Q: The target is a DUF4926 domain-containing protein from Cyanobacteriota: MSKKIKIGEQVTLVENLPDLGLFRGQVGTVVQEYEPGVYDVEFRFLSGRDQLIVTTLRSGMLMPLHPVKR

The starting nanobody, numbered sequentially, is: QVQLQESGGGLVQTGGSLRLSCKASGRTSSIDRMAWSRQAPGKQREFVASIRVSSGYTKYSGSVKGRFTVSRDNAKETVYLQMNDLKPEDSAVYYCAALAPPEGGPPSLFERYWGRGTQVTVSS

Backbone model:
């Protein structure tokens, strides 16, 4: 299945990035597209008070998380 | 491991032009792309433009598209931002950034290196 990723969409991380404190399954929001396949993703930590990290990732690290609809 | 030095900032009148430069040094061969961001007082840092080193592919924010041009001199490891038709809302500290994969790290992650910034002030 091709990955269709747009600014404003939610995505999940498909592998751990422990040096950044990010883990597989963590949800982030796409906040910038540099080109198709390369994005800035903003992750919010569950226990943080507006603790945000912006990480630049290739689409291979990301799985689109689409809202459930009819 | 990548150092960035911006230059070219200053005071300019509305409608004027200015060219910013950013010279990269250190482990420059790993740089995938370079970008410009800006931050006005009391606002979040925002993306302005980027250029991919290998292809020259450019991306612009909507607020600067048609007025700003990003370019790169490969021989000098230098990226430029030509800013035309400047407006007071363009006043900010402009930061150069480089995106490069980490040495020996995950191939789909980019590390971001920031310059110290250069002030642009557009008077009305």
């Amino acid at each position: 299945m091709s990955k269709k990723i747009k600014i404003g969409e939610q995505v999940t991380l498909v592998e751990n990035l422990p040096d950044l404190g990010l883990f597989r399954g963590q949800v982030g929001t796409v906040v910038q597209e540099y080109e198709p396949g390369v994005y800035d993703v903003e992750f919010r930590f569950l226990s943080g008070r507006d603790q945000l990290i912006v990480t630049t990732l290739r689409s291979g690290m990301l799985m689109p998380l689409h809202p459930v609809k009819r | 491991q990548v150092q960035l030095q911006e230059s070219g900032g200053g005071l300019v009148q509305t409608g004027g032009s200015l060219r910013l430069s950013c010279k990269a040094s250190g482990r420059t061969s790993s740089i995938d792309r370079m970008a410009w961001s800006r931050q006005a007082p009391g606002k979040q840092r925002e993306f302005v433009a980027s250029i991919r080193v290998s292809s020259g592919y450019t991306k612009y924010s909507g607020s600067v598209k048609g007025r700003f041009t990003v370019s790169r001199d490969n021989a000098k490891e230098t990226v430029y931002l030509q800013m035309n038709d400047l407006k007071p809302e363009d006043s900010a500290v402009y930061y150069c950034a480089a995106l490069a994969p980490p040495e020996g790290g995950p191939p789909s992650l980019f590390e971001r290196y920031w310059g110290r910034g250069t002030q642009v002030t557009v008077s009305s």

Where do they meet?

A: Mainly on target strands carrying Tyr34, Glu35, Val38, Asp40 and Thr56 to Arg58, with Leu17 in a loop and Met61 in a helix. All three nanobody CDRs take part. Every structure and outcome here is a computational prediction, presumably a reasonable guess but not a measured result.

Q: Round one makes the nanobody replacements p.Arg52Lys + p.Leu99Trp + p.Leu109Asp. Arg52 forms a salt bridge with target Glu35 but lies near target Arg58. Leu99 touches the target's Tyr34 and Thr56, and Leu109 its Leu17, Leu20 and Leu57. What happens?

A: The variant scores far below the start, with no reliable pose. A charge among three leucines is plausibly costly, though no replacement is isolated.

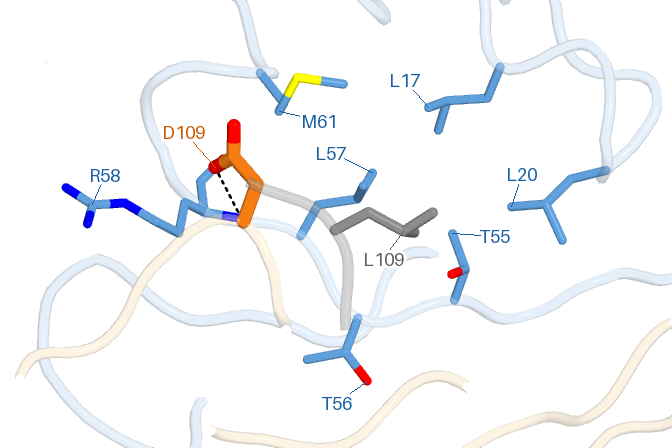
p.Leu109Asp near target Leu17, Leu20 and Leu57, with the old side chain gray, the new orange and target residues blue. These views use one predicted model apiece and draw its polar contacts as dashes; a bond that most other predictions lack is treated as absent in the text.

Q: And p.Ser50His, where the CDR2 serine rests against target Tyr34?

A: It is predicted to impair binding severely. No dependable pose emerges; there may be too little room for a ring.

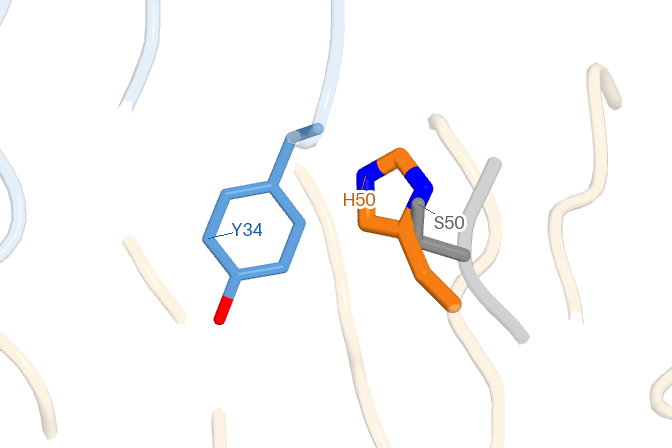
p.Ser50His beside target Tyr34.

Q: What of p.Asp32Gln + p.Ser50Tyr + p.Lys59Leu? Asp32 pairs with target Arg58, Ser50 meets target Tyr34, and Lys59 grazes target Glu33 and Tyr34.

A: This scores far below the start, its placement uncertain. Crowding at 50 or losing the salt bridge could be responsible.

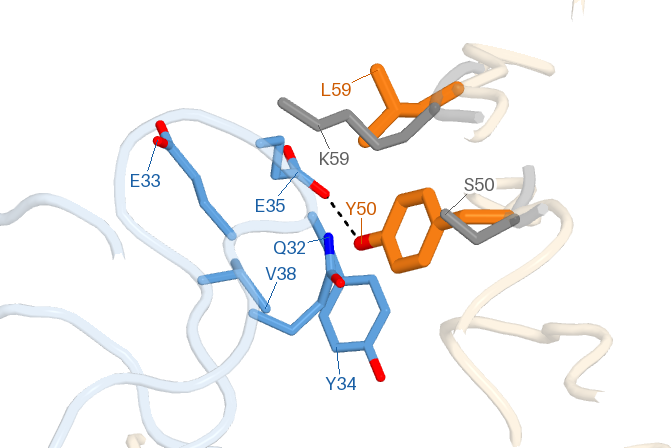
p.Ser50Tyr + p.Lys59Leu near target Glu33 and Tyr34.

Q: How does p.Arg52Asn fare, replacing the arginine paired with target Glu35?

A: It scores above the start and becomes the running best. Asn52 hydrogen-bonds to Glu35, while the nanobody's Arg33 gains contact with target Val38, and its Tyr57 with target Pro36. Relieving repulsion from target Arg58 probably outweighs the lost salt bridge.

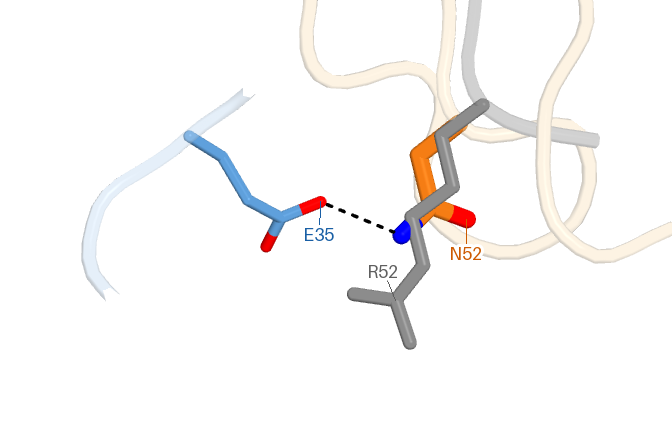
p.Arg52Asn beside target Glu35.

Q: Take p.Leu99Lys + p.Ser108Lys + p.Leu109Phe, all in CDR3. Leu99 touches the target's Tyr34 and Thr56, and Leu109 its Leu20 and Leu57. Ser108 contacts target Met61 and Arg58, with a backbone hydrogen bond to the latter.

A: Predicted binding is badly impaired, and the pose is unresolved. Either lysine could be at fault, one partly buried and the other near a positive charge.

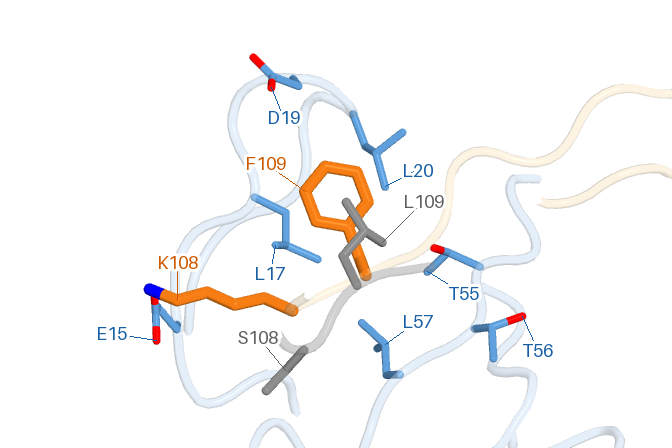
p.Ser108Lys + p.Leu109Phe near target Leu17, Leu20 and Leu57.

Q: What about p.Arg33Val? This CDR1 arginine lies against target Tyr34, Glu35 and Val38, forming a salt bridge with Glu35.

A: It scores far below the running best. Valine keeps only Tyr34, and new CDR2 contacts fail to compensate. The position seems to need reach and a polar tip.

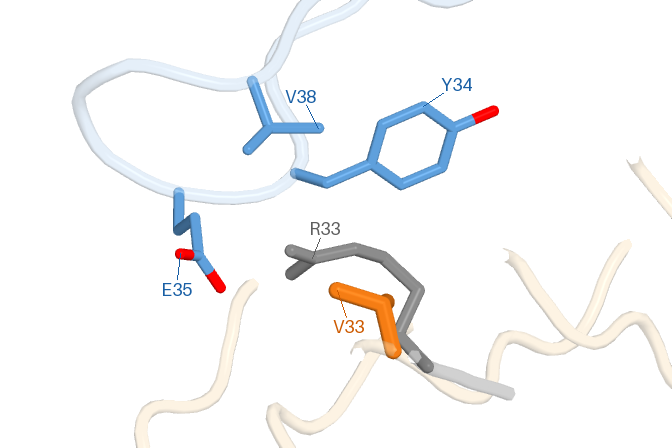
p.Arg33Val with target Tyr34, Glu35 and Val38.

Q: And p.Asn52Asp, at the hydrogen bond to target Glu35?

A: It scores about level, so Asn52 stays. Aspartate makes no stable contact, and the nanobody's Phe47 and Arg33 shift their contacts. Avoiding positive charge here may matter more than the hydrogen bond.

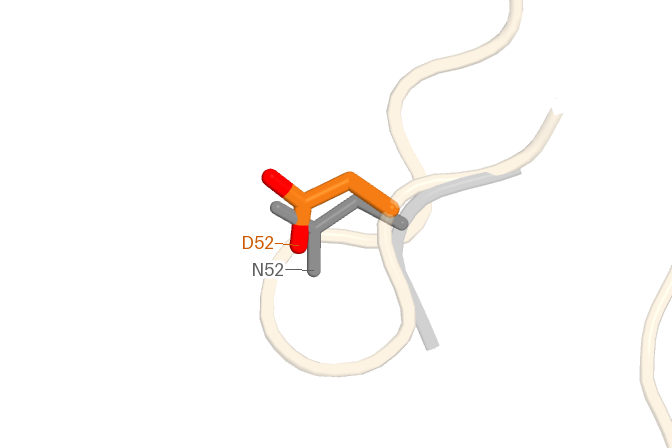
p.Asn52Asp, with the old binder laid onto the new pose and no target residue near enough to draw.

Q: Consider p.Arg33Gln + p.Ser108Ala + p.Arg112Tyr. Arg33 pairs with target Glu35, and Ser108 touches target Arg58 and Met61. Arg112 pairs with target Asp40 and hydrogen-bonds to target Tyr34 and Thr56.

A: The set scores far below the running best, without a trustworthy pose. Removing two salt bridges at once is a likely cause.

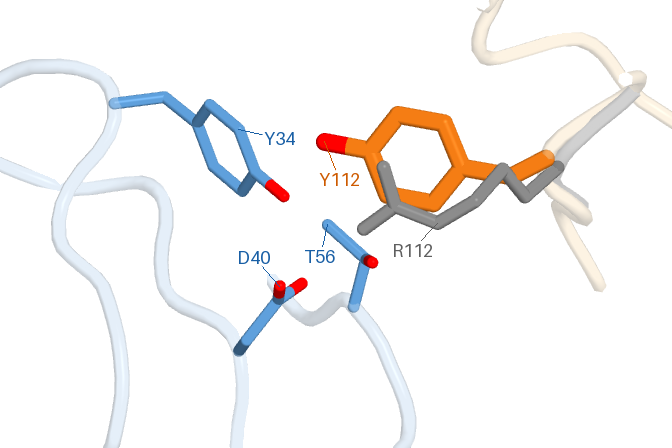
p.Arg112Tyr, laid onto the earlier pose, near target Tyr34, Asp40 and Thr56.

Q: What does p.Leu109Tyr do, where leucine touches target Leu20 and Leu57?

A: Predicted binding is essentially unchanged, and leucine stays. Tyrosine trades Leu57 for target Leu17, suggesting that this patch accommodates different shapes.

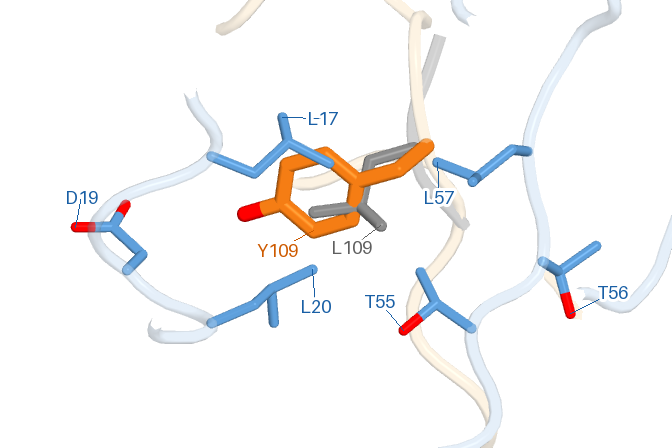
p.Leu109Tyr among target Leu17, Leu20 and Leu57.

Q: And p.Arg33Tyr + p.Ser108Leu + p.Leu109Thr? On the target, Arg33 meets Tyr34, Glu35 and Val38; Ser108, Arg58 and Met61; Leu109, Leu20 and Leu57.

A: Together they are predicted to improve binding, and become the running best. Tyr33 keeps all three partners, hydrogen-bonding to Glu35. Leu108 retains its backbone bond and adds target Gly60, while Thr109 touches target Leu17 and Leu57. Better packing may explain the gain, but the credit cannot be divided.

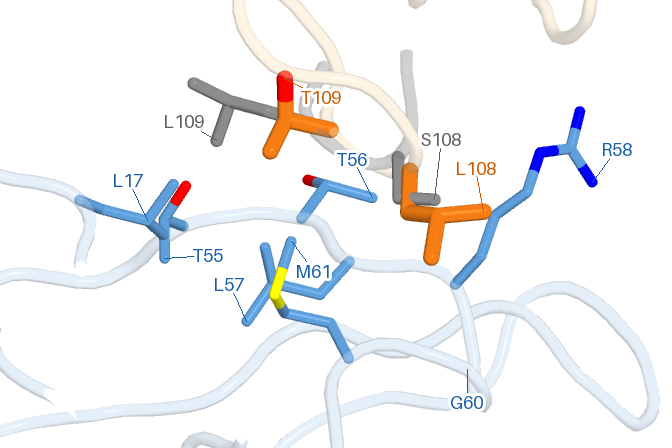
p.Ser108Leu + p.Leu109Thr near target Leu17, Leu57, Arg58, Gly60 and Met61.

Q: What about p.Tyr57Phe + p.Thr109Arg + p.Phe110Tyr? Tyr57 touches target Glu35 and Pro36, and Thr109 target Leu17 and Leu57. Phe110 lies against target Val38, Thr56 and Arg58, bonding backbone to backbone with Thr56.

A: This scores below the running best. Phe57 loses Pro36, but Arg109 gains a salt bridge with target Asp19 and Tyr110 a hydrogen bond to Arg58. The contacts do not readily explain the decline.

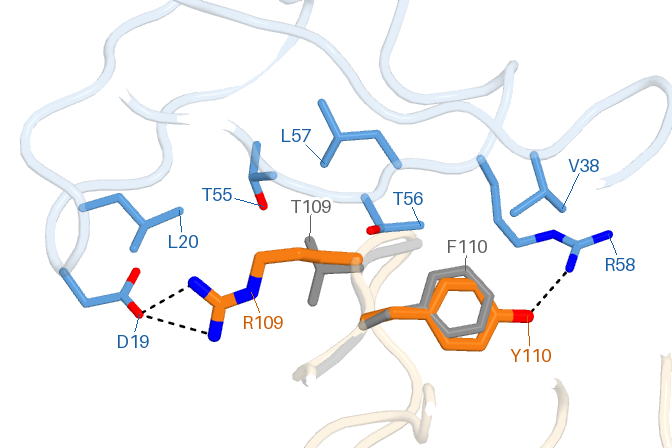
p.Thr109Arg + p.Phe110Tyr near target Asp19, Val38 and Arg58.

Q: How about p.Ser50Asp, against target Tyr34?

A: It is predicted to impair binding. Aspartate still touches Tyr34, but is larger than serine and brings a charge that probably suits this close contact poorly.

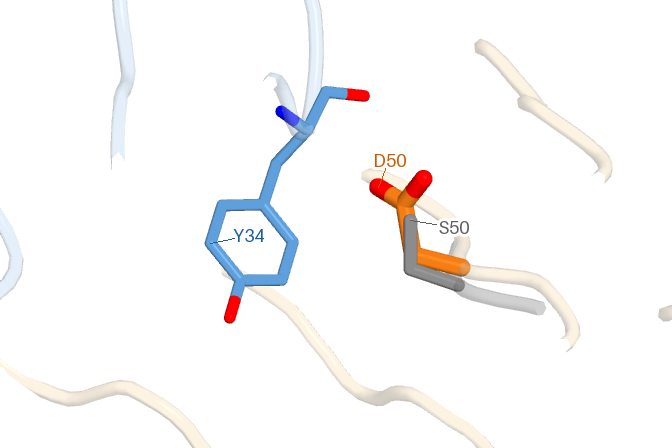
p.Ser50Asp beside target Tyr34.

Q: And p.Ser50Ile + p.Leu99Val + p.Phe110Glu? Ser50 and Leu99 both touch target Tyr34, and Phe110 covers target Val38, Thr56 and Arg58.

A: The variant scores far below the running best and cannot be placed with confidence. Disrupted packing around Tyr34 and Val38 could account for that.

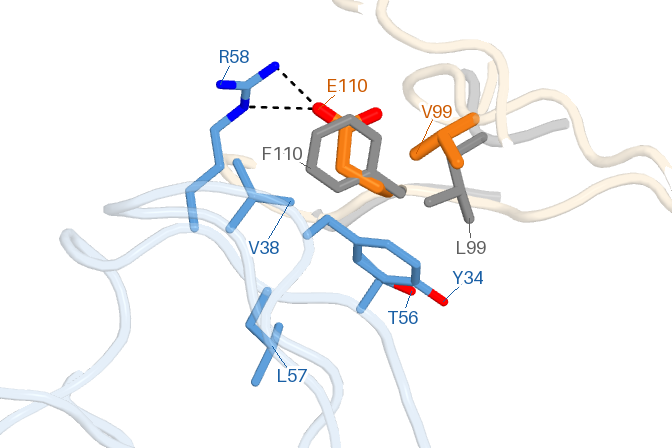
p.Leu99Val + p.Phe110Glu near target Tyr34, Val38 and Thr56.

Q: Take p.Tyr57Thr + p.Pro107Lys + p.Phe110Met. Tyr57 meets target Glu35 and Pro36, Pro107 brushes target Met61, and Phe110 spans target Val38, Thr56 and Arg58.

A: A large impairment is predicted, with no settled pose. Losing two aromatic rings may cost packing, and losing proline may loosen the loop.

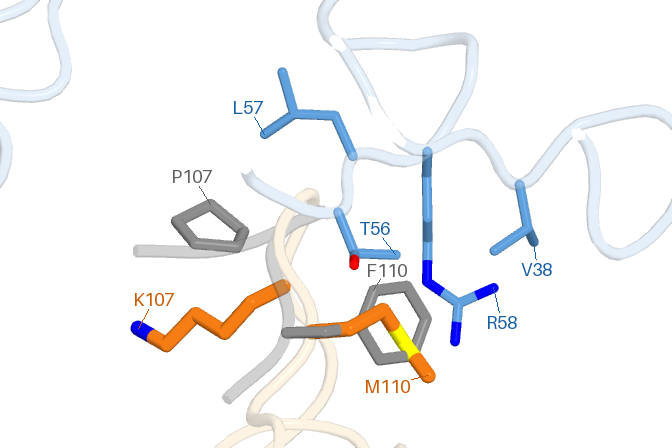
p.Pro107Lys + p.Phe110Met near target Val38, Thr56 and Arg58.

Q: What of p.Asn52Lys + p.Pro107Ala + p.Phe110Tyr? Asn52 bonds to target Glu35, Pro107 skims target Met61, and Phe110 rests on target Val38, Thr56 and Arg58.

A: It scores below the running best. Lys52 restores the Glu35 salt bridge, Ala107 has no lasting contact, and Tyr110 hydrogen-bonds to Arg58. Positive charge at 52 may again be unfavorable, though Tyr110 also appears in an earlier decline.

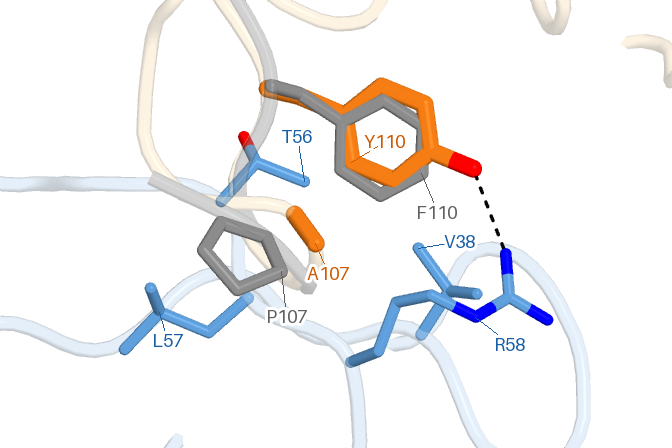
p.Pro107Ala + p.Phe110Tyr near target Val38, Thr56 and Arg58.

Q: And p.Leu99Lys + p.Leu108Tyr + p.Glu111Met? Leu99 touches the target's Tyr34 and Thr56, and Leu108 its Arg58, Gly60 and Met61. Glu111 has no regular partner.

A: The variant scores far below the running best, and the pose is unreliable. Lys99 recurs from round five, which casts suspicion on it without isolating it.

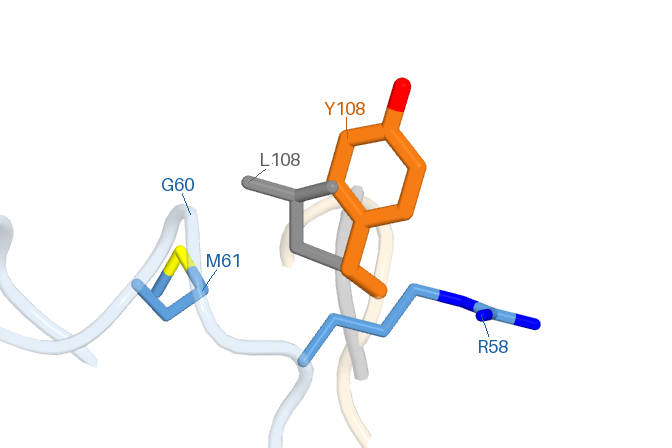
p.Leu108Tyr near target Arg58, Gly60 and Met61.

Q: Consider p.Pro106Arg + p.Leu108Ile + p.Phe110Val. On the target, Pro106 touches Leu17; Leu108, Arg58, Gly60 and Met61; Phe110, Val38, Thr56 and Arg58.

A: They are predicted to impair binding greatly. Arg106 pairs with target Glu15 and both backbone bonds survive, but Ile108 rests only against Met61 and Val110 only against Thr56. The thinner packing probably outweighs the new salt bridge.

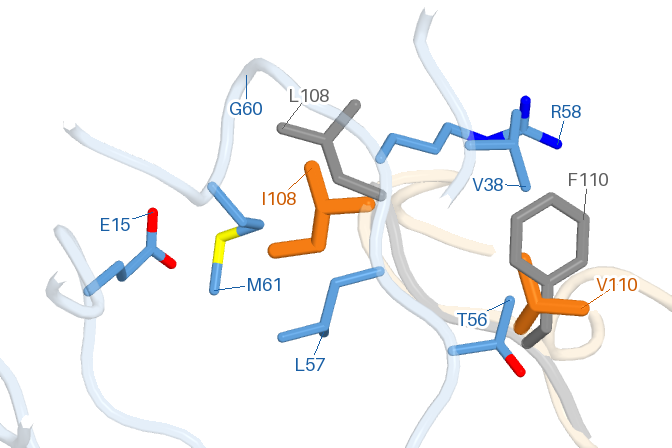
p.Pro106Arg + p.Leu108Ile + p.Phe110Val near target Glu15, Thr56 and Met61.

Q: What does p.Leu108Val do alone, beside target Arg58, Gly60 and Met61?

A: It scores below the running best. Valine keeps the backbone bond and Met61 but otherwise loses Arg58 and Gly60, and nanobody Pro106 leaves target Leu17. Branching close to the backbone may distort the loop.

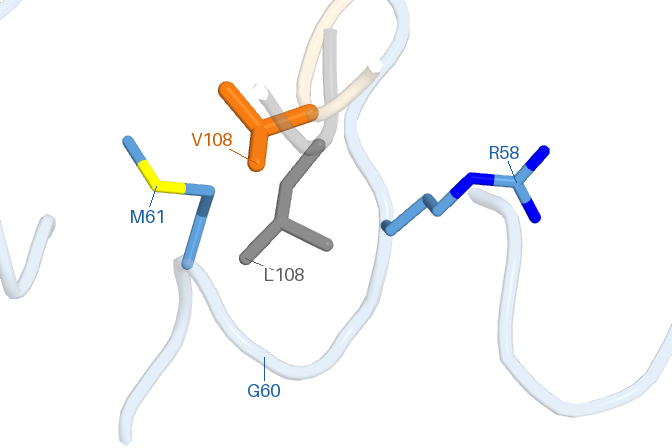
p.Leu108Val near target Arg58, Gly60 and Met61.

Q: And p.Leu108Gly, removing the side chain that touches those same residues?

A: It scores about the same, and leucine stays. Only the backbone bond to target Arg58 remains. Leucine's packing thus seems dispensable, and valine's penalty more likely reflects its shape.

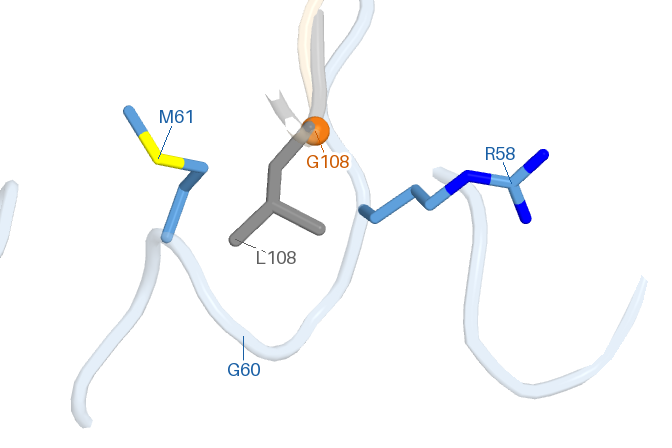
p.Leu108Gly near target Arg58, Gly60 and Met61.

Q: Which design is best overall?

A: The one from round ten, carrying p.Arg33Tyr + p.Arg52Asn + p.Ser108Leu + p.Leu109Thr. It scores far above the start, with a confidently predicted interface: QVQLQESGGGLVQTGGSLRLSCKASGRTSSIDYMAWSRQAPGKQREFVASINVSSGYTKYSGSVKGRFTVSRDNAKETVYLQMNDLKPEDSAVYYCAALAPPEGGPPLTFERYWGRGTQVTVSS

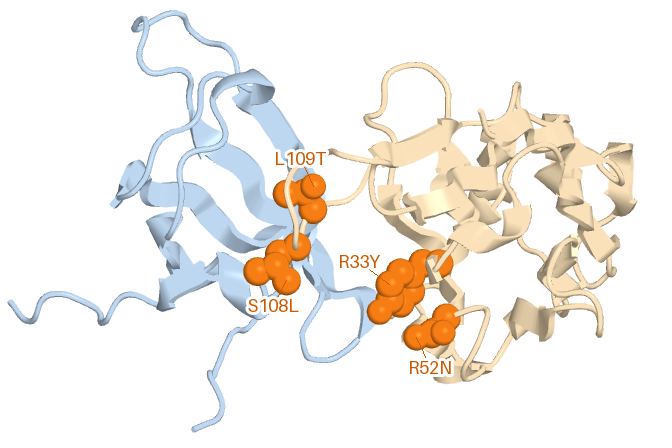
The final complex, target pale blue and binder pale orange, with side chains that differ from the start as orange spheres.

Q: What does this target want from a binder?

A: The predictions favor CDR3 backbone bonds from 108 and 110 to target Arg58 and Thr56. Around target Tyr34 and Glu35, they favor a long, polar-tipped side chain at 33, a small serine at 50 and a short one without positive charge at 52. Nanobody Phe110, Leu99 and Tyr57 supply packing, while Asp32 and Arg112 pair with target Arg58 and Asp40, although these five are changed only in combinations. Position 109 tolerates varied uncharged shapes, and 108 accepts leucine or glycine. The predictions disfavor bulk or negative charge at 50, valine at 33 or 108, and probably trading close packing for extra charged contacts.